# Substitutions in a minibinder against the ATP synthase epsilon chain

The target was the ATP synthase epsilon chain of *Tropheryma whipplei*.

Target sequence: MATFETKVVSAKSFSLTCSATLVVARTRAGEIGIMAGHEPLLAALVPGSVKIFDSVNSVRALKTGRGFLCMNNNVLEIVASDIEVDTLEQLHGA

Starting minibinder: MEERKKEFLEIVERMAERIKEEIEEIIEELKELKEEKDDDDKELIEYYLKALEELIEEWEVIIELIEIAKKEQ

This is the structural model for those sequences.
């Protein structure tokens, strides 16, 4: 499976660098999926979820504020005002 | 820490430069179109003006990100 480097950095304390096979993010123009070899891309992110899939089918879900993403030369860079791990799992309580 | 703030600002600055380059390219296209004055050029000019407006909105996001990083508590 083809991979690309992904860097995710916030204005605060968050920083993540990993290899991804797919990144799904929401831009002002809508939801976009980014894979290895994607055309150069520069887009504003709306507050929402960013999901990063790696080569072993592990998925990271991040919740971001306003930000920006840039894909170029097979490197994806994402910056945002704030970034947190998104806890999407919701089960009935005990 | 401060290293992550530097990394953030470096990435944001590269993105800002990319936006600036796109704006400059559109301005160059608009200069050529105004010299020819064709009816088809009128619609193309409006297209480029709309694209420029969208890039200015993206520039505003970049500025906000920089201000947030500078005003960190």

All structures and binding effects described here were computed, and would need experiments to confirm them.

## 1. E7D, R18G, E54K, E64K

With E7D, R18G, E54K and E64K, predicted recognition of the target deteriorated. The variant could not be placed reliably, so any explanation rested on the parent sequence. There, binder E64 formed a salt bridge with target R66, which lysine might repel. Glycine also removed binder R18's light contacts and may have loosened the first helix.

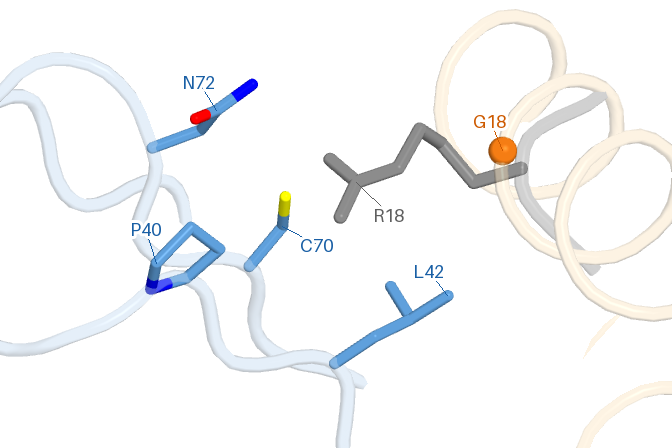
Binder R18G near target P40, L42, C70 and N72, with the old side chain gray, the new residue orange and the target's residues blue. Dashes in these pictures mark polar contacts in a single prediction; the text counts only contacts that most of the models share.

## 2. R4T, E22R, A51F, E64D

The R4T, E22R, A51F, E64D variant was a weaker predicted binder than the parent sequence. Binder R4 had hydrogen-bonded to the backbone of target S13, and phenylalanine went to a position without steady target contact. The new binding geometry was uncertain, and no single substitution could be blamed.

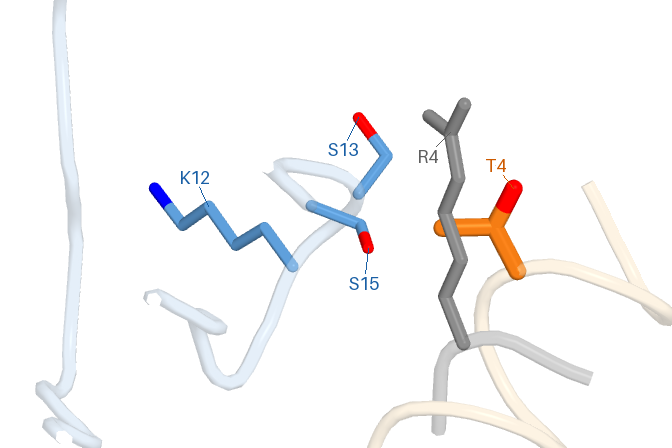
Binder R4T beside target K12, S13 and S15.

## 3. E22N, L65E

Owing to E22N and L65E, the modelled complex weakened greatly, and no dependable arrangement emerged. Binder E22 had only grazed target L42, whereas binder L65 had rested against target G67, A80 and S81. Putting a carboxylate among these small, uncharged residues was the likelier cause, since burying an unpaired charge is costly.

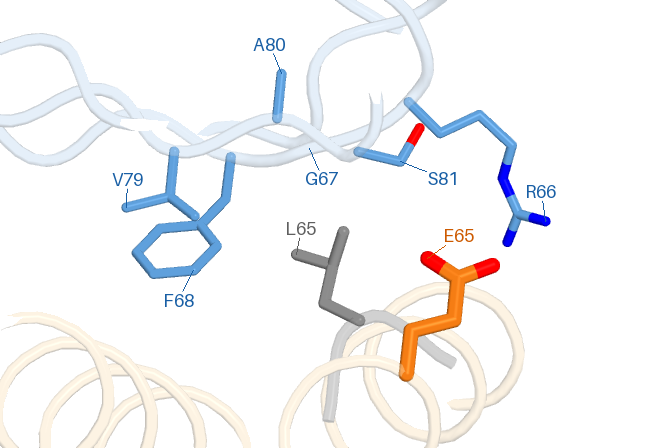
Binder L65E among target R66, G67, F68, V79, A80 and S81.

## 4. R18M, E58D

For R18M and E58D, the predicted outcome was a gain of affinity, and both entered the parent sequence. Where arginine had only brushed the surface, binder M18 settled against target L42 and C70, a nonpolar patch suited to methionine. Binder D58 kept the contact with target F68 and added a salt bridge to target R28. Either substitution could have supplied the gain.

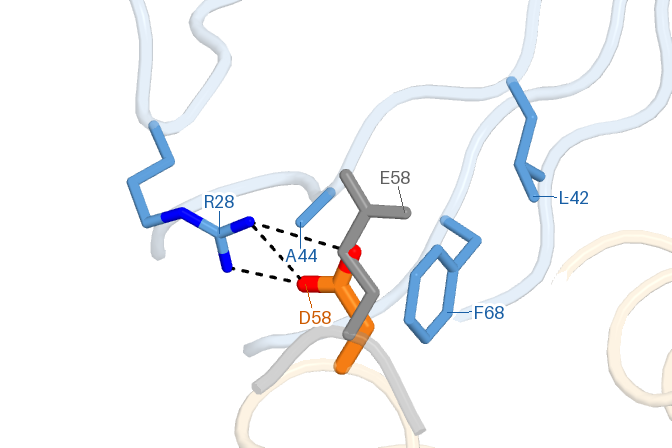
Binder E58D with target R28, L42, A44 and F68.

## 5. M15F, I19M, E57Q, L65F

Once M15F, I19M, E57Q and L65F were made, predicted recognition deteriorated sharply. Binder M15 had lain at the heart of the interface, against target L42, F68, L69, C70, E77 and V79. Rigid rings at binder positions 15 and 65 may have fitted poorly against the target, although there was no trustworthy structure to show a clash.

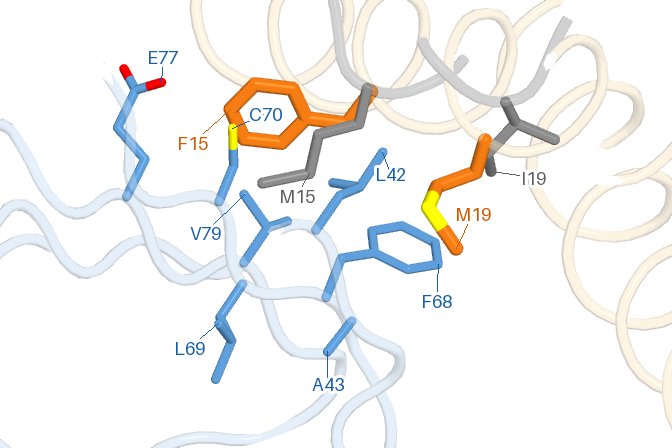
Binder M15F and I19M with target L42, A43, F68, L69, C70, E77 and V79.

## 6. D58T, E64R, L65Q

The D58T, E64R, L65Q variant was predicted to bind far more weakly than the parent sequence, and its placement was uncertain. It removed acidic partners of target R28 and R66 and put a positive charge near the latter. It also replaced binder L65 with a polar residue, plausibly costing nonpolar packing.

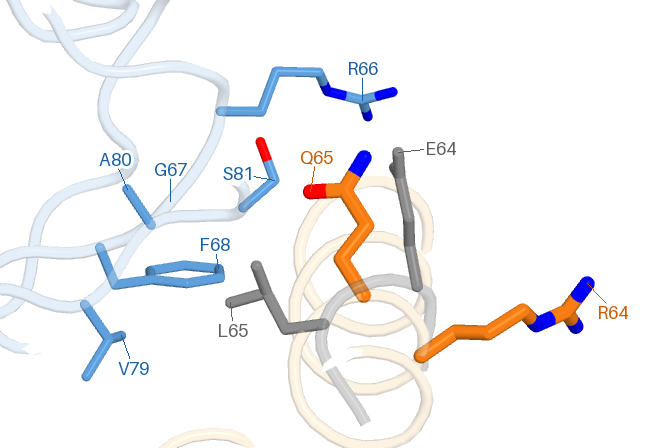
Binder L65Q and E64R, laid onto the parent's pose, with target R66, G67, F68, V79, A80 and S81.

## 7. R4T, I26T, I62L

Through R4T, I26T and I62L, the modelled complex strengthened, and all three were carried forward. Binder T4 touched target S13 but gave up arginine's hydrogen bonds to the target backbone. Binder L62 stayed against target F68, and position 26 had no steady contact. Elsewhere, binder E7 gained a hydrogen bond to target S15, and binder L65 gained contact with target G67, suggesting a subtle reseating. R4T had also appeared in the weaker variant 2, so its own contribution was unclear.

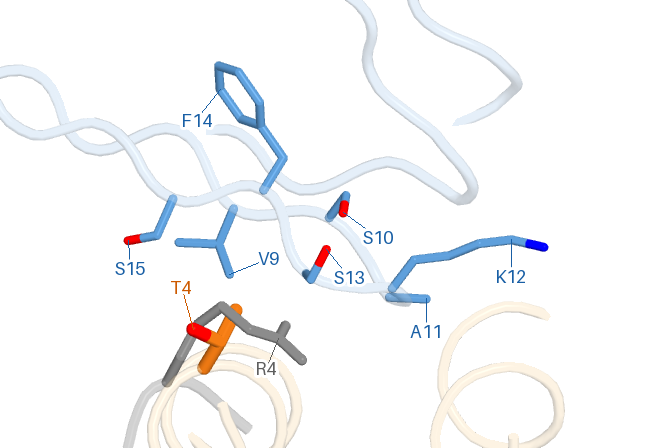
Binder R4T beside target V9, S10, A11, K12, S13, F14 and S15.

## 8. T4L, F8V, D58Y

For T4L, F8V and D58Y, the prediction was a large loss of affinity, with no well-defined complex. The ring of binder F8 had covered target V9, S10, A11 and V79, a patch that valine was probably too small to span. Tyrosine also put uncharged bulk where binder D58 had paired with target R28.

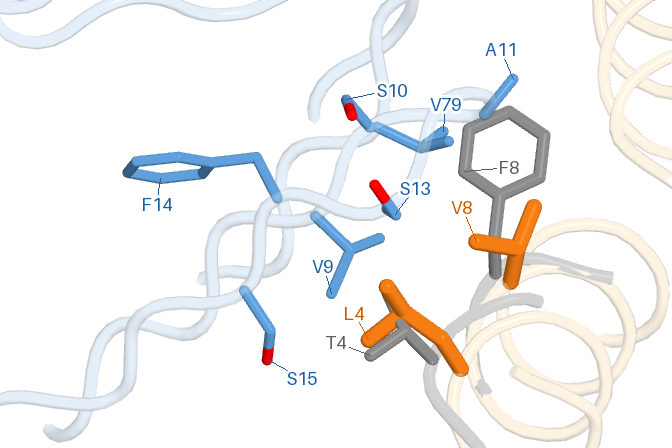
Binder F8V and T4L with target V9, S10, A11, S13, F14, S15 and V79.

## 9. F8A, E57N, D58N, E64D

When F8A, E57N, D58N and E64D were introduced, predicted recognition fell steeply. Alanine removed the ring of binder F8, and the asparagines neutralized both second-helix acids that had paired with target R28. Either loss could have contributed, but the new contacts could not be established.

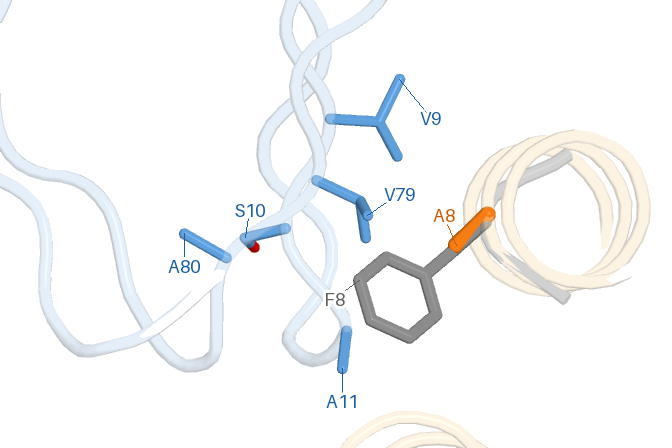
Binder F8A facing target V9, S10, A11, V79 and A80.

## 10. K5E, I19V, E57L, A69V

The K5E, I19V, E57L, A69V variant was a stronger predicted binder and became the parent sequence. Binder V69 packed against target A11, which alanine had scarcely reached and which binder E5 now brushed. Binder L57 traded a salt bridge for packing against target R28, while binder E54 gained a salt bridge and a backbone hydrogen bond to that arginine.

Binder V19 kept target F68, although it and binder M15 both lost target L42. The added contacts along the second helix may have outweighed those losses, but no substitution was tested alone.

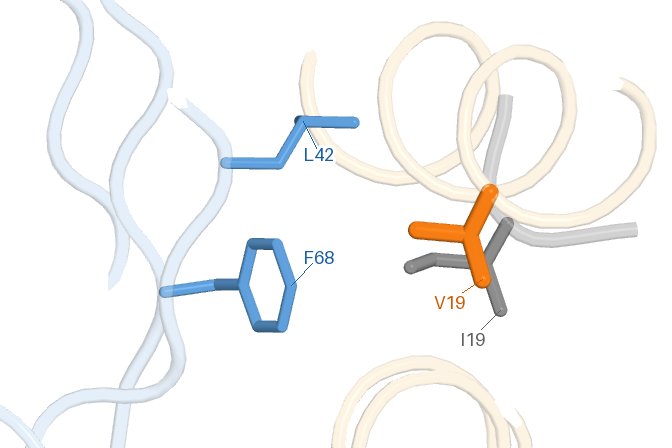
Binder I19V beside target L42 and F68.

## 11. L57E, E64D, E72Q

After L57E, E64D and E72Q, the modelled complex held about as well as before, and the parent sequence was retained. Binder E57 regained its salt bridge to target R28 as binder E54 lost its own, suggesting an even trade. Binder D64 still reached target R66. A new hydrogen bond from binder Q72 to the backbone of target A11 brought no evident net benefit.

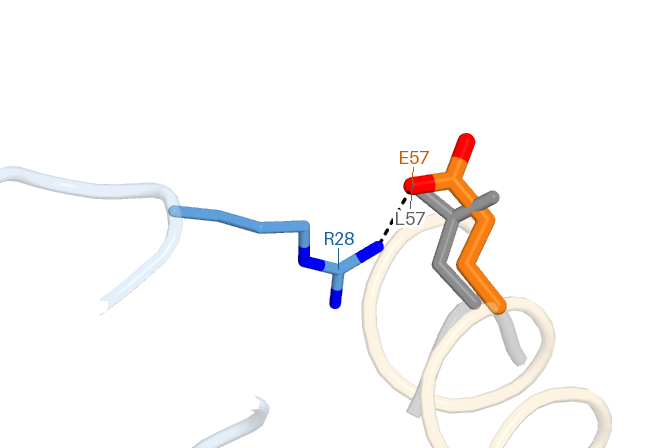
Binder L57E next to target R28.

## 12. M18Q, L57Y, L65Q

For M18Q, L57Y and L65Q, the computed outcome was a large loss of affinity. Binder Q18 kept target L42 but lost C70, and binder Y57 only skimmed target R28 and R66. Binder Q65 exchanged leucine's packing for a hydrogen bond to the backbone of target S81, apparently poor compensation. The salt bridge from binder E7 to target K7 and the backbone hydrogen bond between binder E54 and target R28 also disappeared.

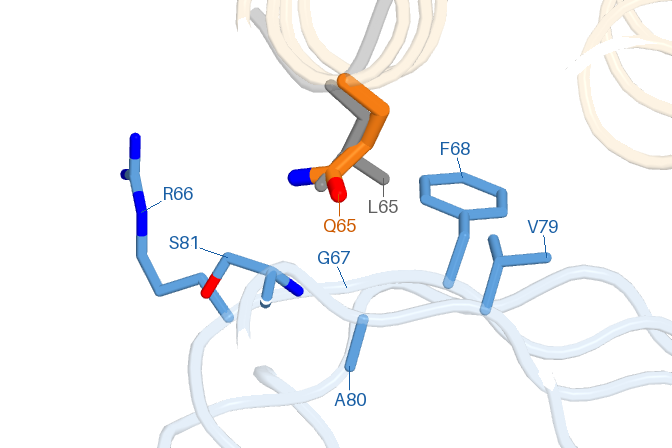
Binder L65Q among target R66, G67, F68, V79, A80 and S81.

## 13. V12T, E22D, D58S

With V12T, E22D and D58S in place, predicted recognition continued essentially unaltered, and none was kept. Binder T12 made only faint contact with target V79, and some neighboring packing was lost. Binder S58 still touched target F68 but had no salt bridge to target R28. That bridge therefore seemed dispensable, perhaps because binder E54 also paired with the arginine.

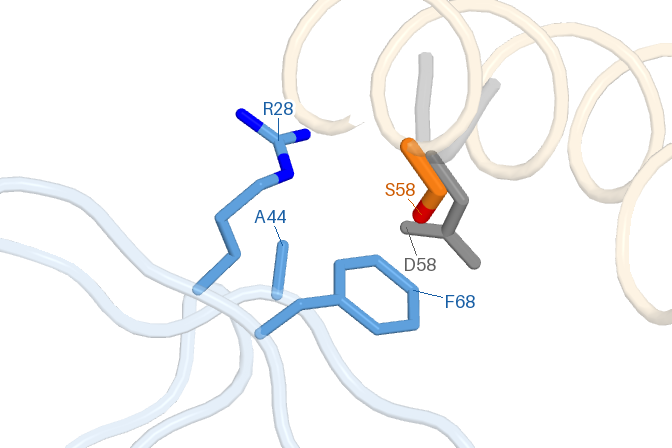
Binder D58S with target R28, A44 and F68.

## 14. T4I, I45L, E72Q

The T4I, I45L, E72Q variant was much like the parent sequence in predicted binding and did not replace it. Binder I4 reached target S15 as well as S13, binder Q72 bonded to the backbone of target A11, and binder L65 picked up target A80. Binder position 45 had no steady contact. Extra contacts at the edges apparently counted for little.

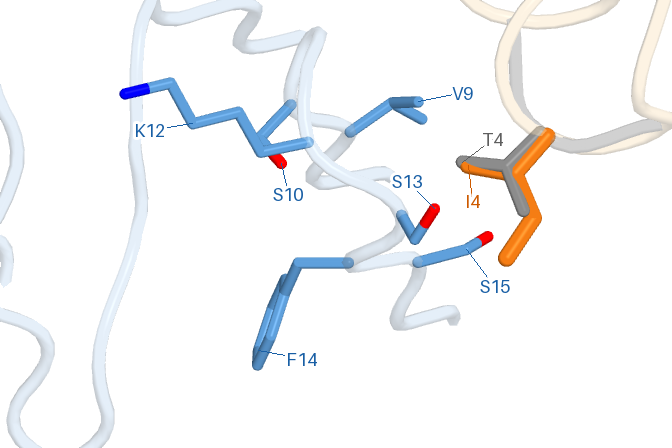
Binder T4I beside target V9, S10, K12, S13, F14 and S15.

## 15. E22L, K37G

Following E22L and K37G, the modelled complex stayed about as strong, and the parent sequence stood. Binder L22 only grazed target L42, as glutamate had, so it probably sat too far out to bury much nonpolar surface. Binder position 37, in a loop, had no steady target contact with either residue.

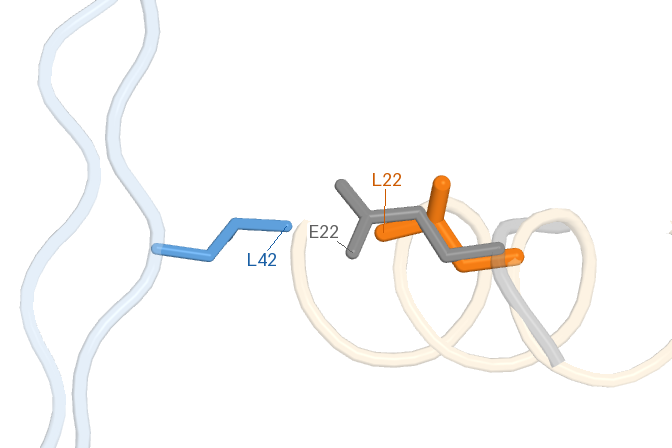
Binder E22L near target L42.

## 16. E2L, R14K, M18E

For E2L, R14K and M18E, the predicted result was a large drop in affinity, with the binding geometry unresolved. Glutamate at binder position 18 would have pressed a charge against the nonpolar target residues L42 and C70. Lysine may also have failed to reproduce the salt bridge from binder R14 to target E77.

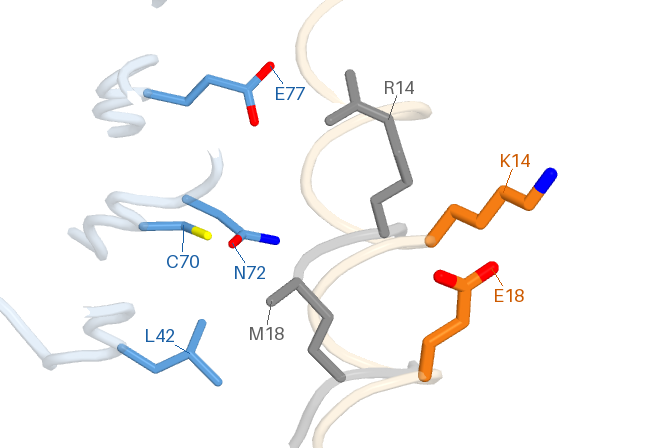
Binder M18E and R14K, laid onto the parent's pose, with target L42, C70, N72 and E77.

## 17. F8G, V19A, V61M, E64S

When F8G, V19A, V61M and E64S were made, predicted recognition deteriorated severely, and the variant could not be positioned with confidence. It lost the ring of binder F8, altered two side chains that had touched target F68, and removed the acid paired with target R66. Glycine may also have destabilized the first helix.

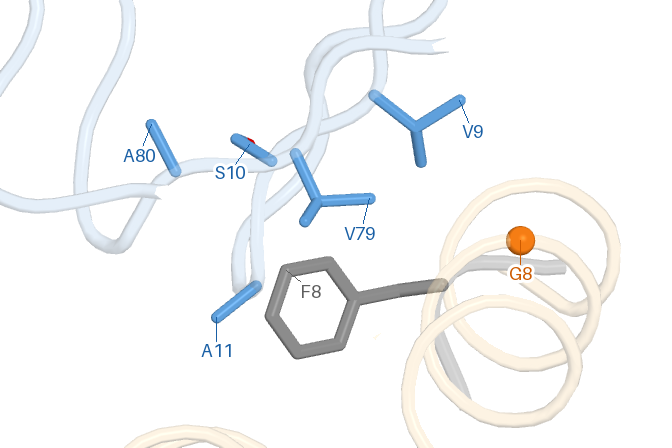
Binder F8G, laid onto the parent's pose, with target V9, S10, A11, V79 and A80.

## The final design and what the target favored

Variant 10 was the best overall, with far better predicted binding than the starting design. It carried R4T, K5E, R18M, I19V, I26T, E57L, E58D, I62L and A69V.

Final sequence: MEETEKEFLEIVERMAEMVKEEIEETIEELKELKEEKDDDDKELIEYYLKALEELILDWEVLIELIEIVKKEQ

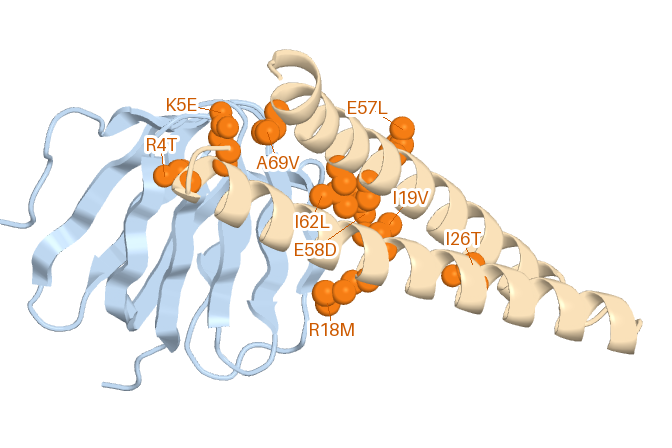
The whole final complex, with the target pale blue, the binder pale orange and the side chains that differ from the start as orange spheres.

The predictions favored a nonpolar face laid across the target's strands. On the binder's first helix, this meant aromatic F8 over target V9 to A11 and V79, with binder I11 alongside, flexible M15 at the center, and M18 against target L42 and C70. Aliphatic binder residues V19, V61 and L62 gathered around target F68, while binder L65 met target G67 and S81, and binder V69 met target A11.

Around that face, the favored designs had complementary charges: binder E7 for target K7, binder R14 for target E77, an acid at binder position 64 for target R66, and at least one acid near target R28. Binder positions 4, 22, 57 and 58 accepted several kinds of side chain.

The predictions argued against shrinking binder F8, putting polar or aromatic residues in place of L65, or making M18 polar. Every variant with such a substitution showed a large loss of predicted affinity, although always in company with other changes.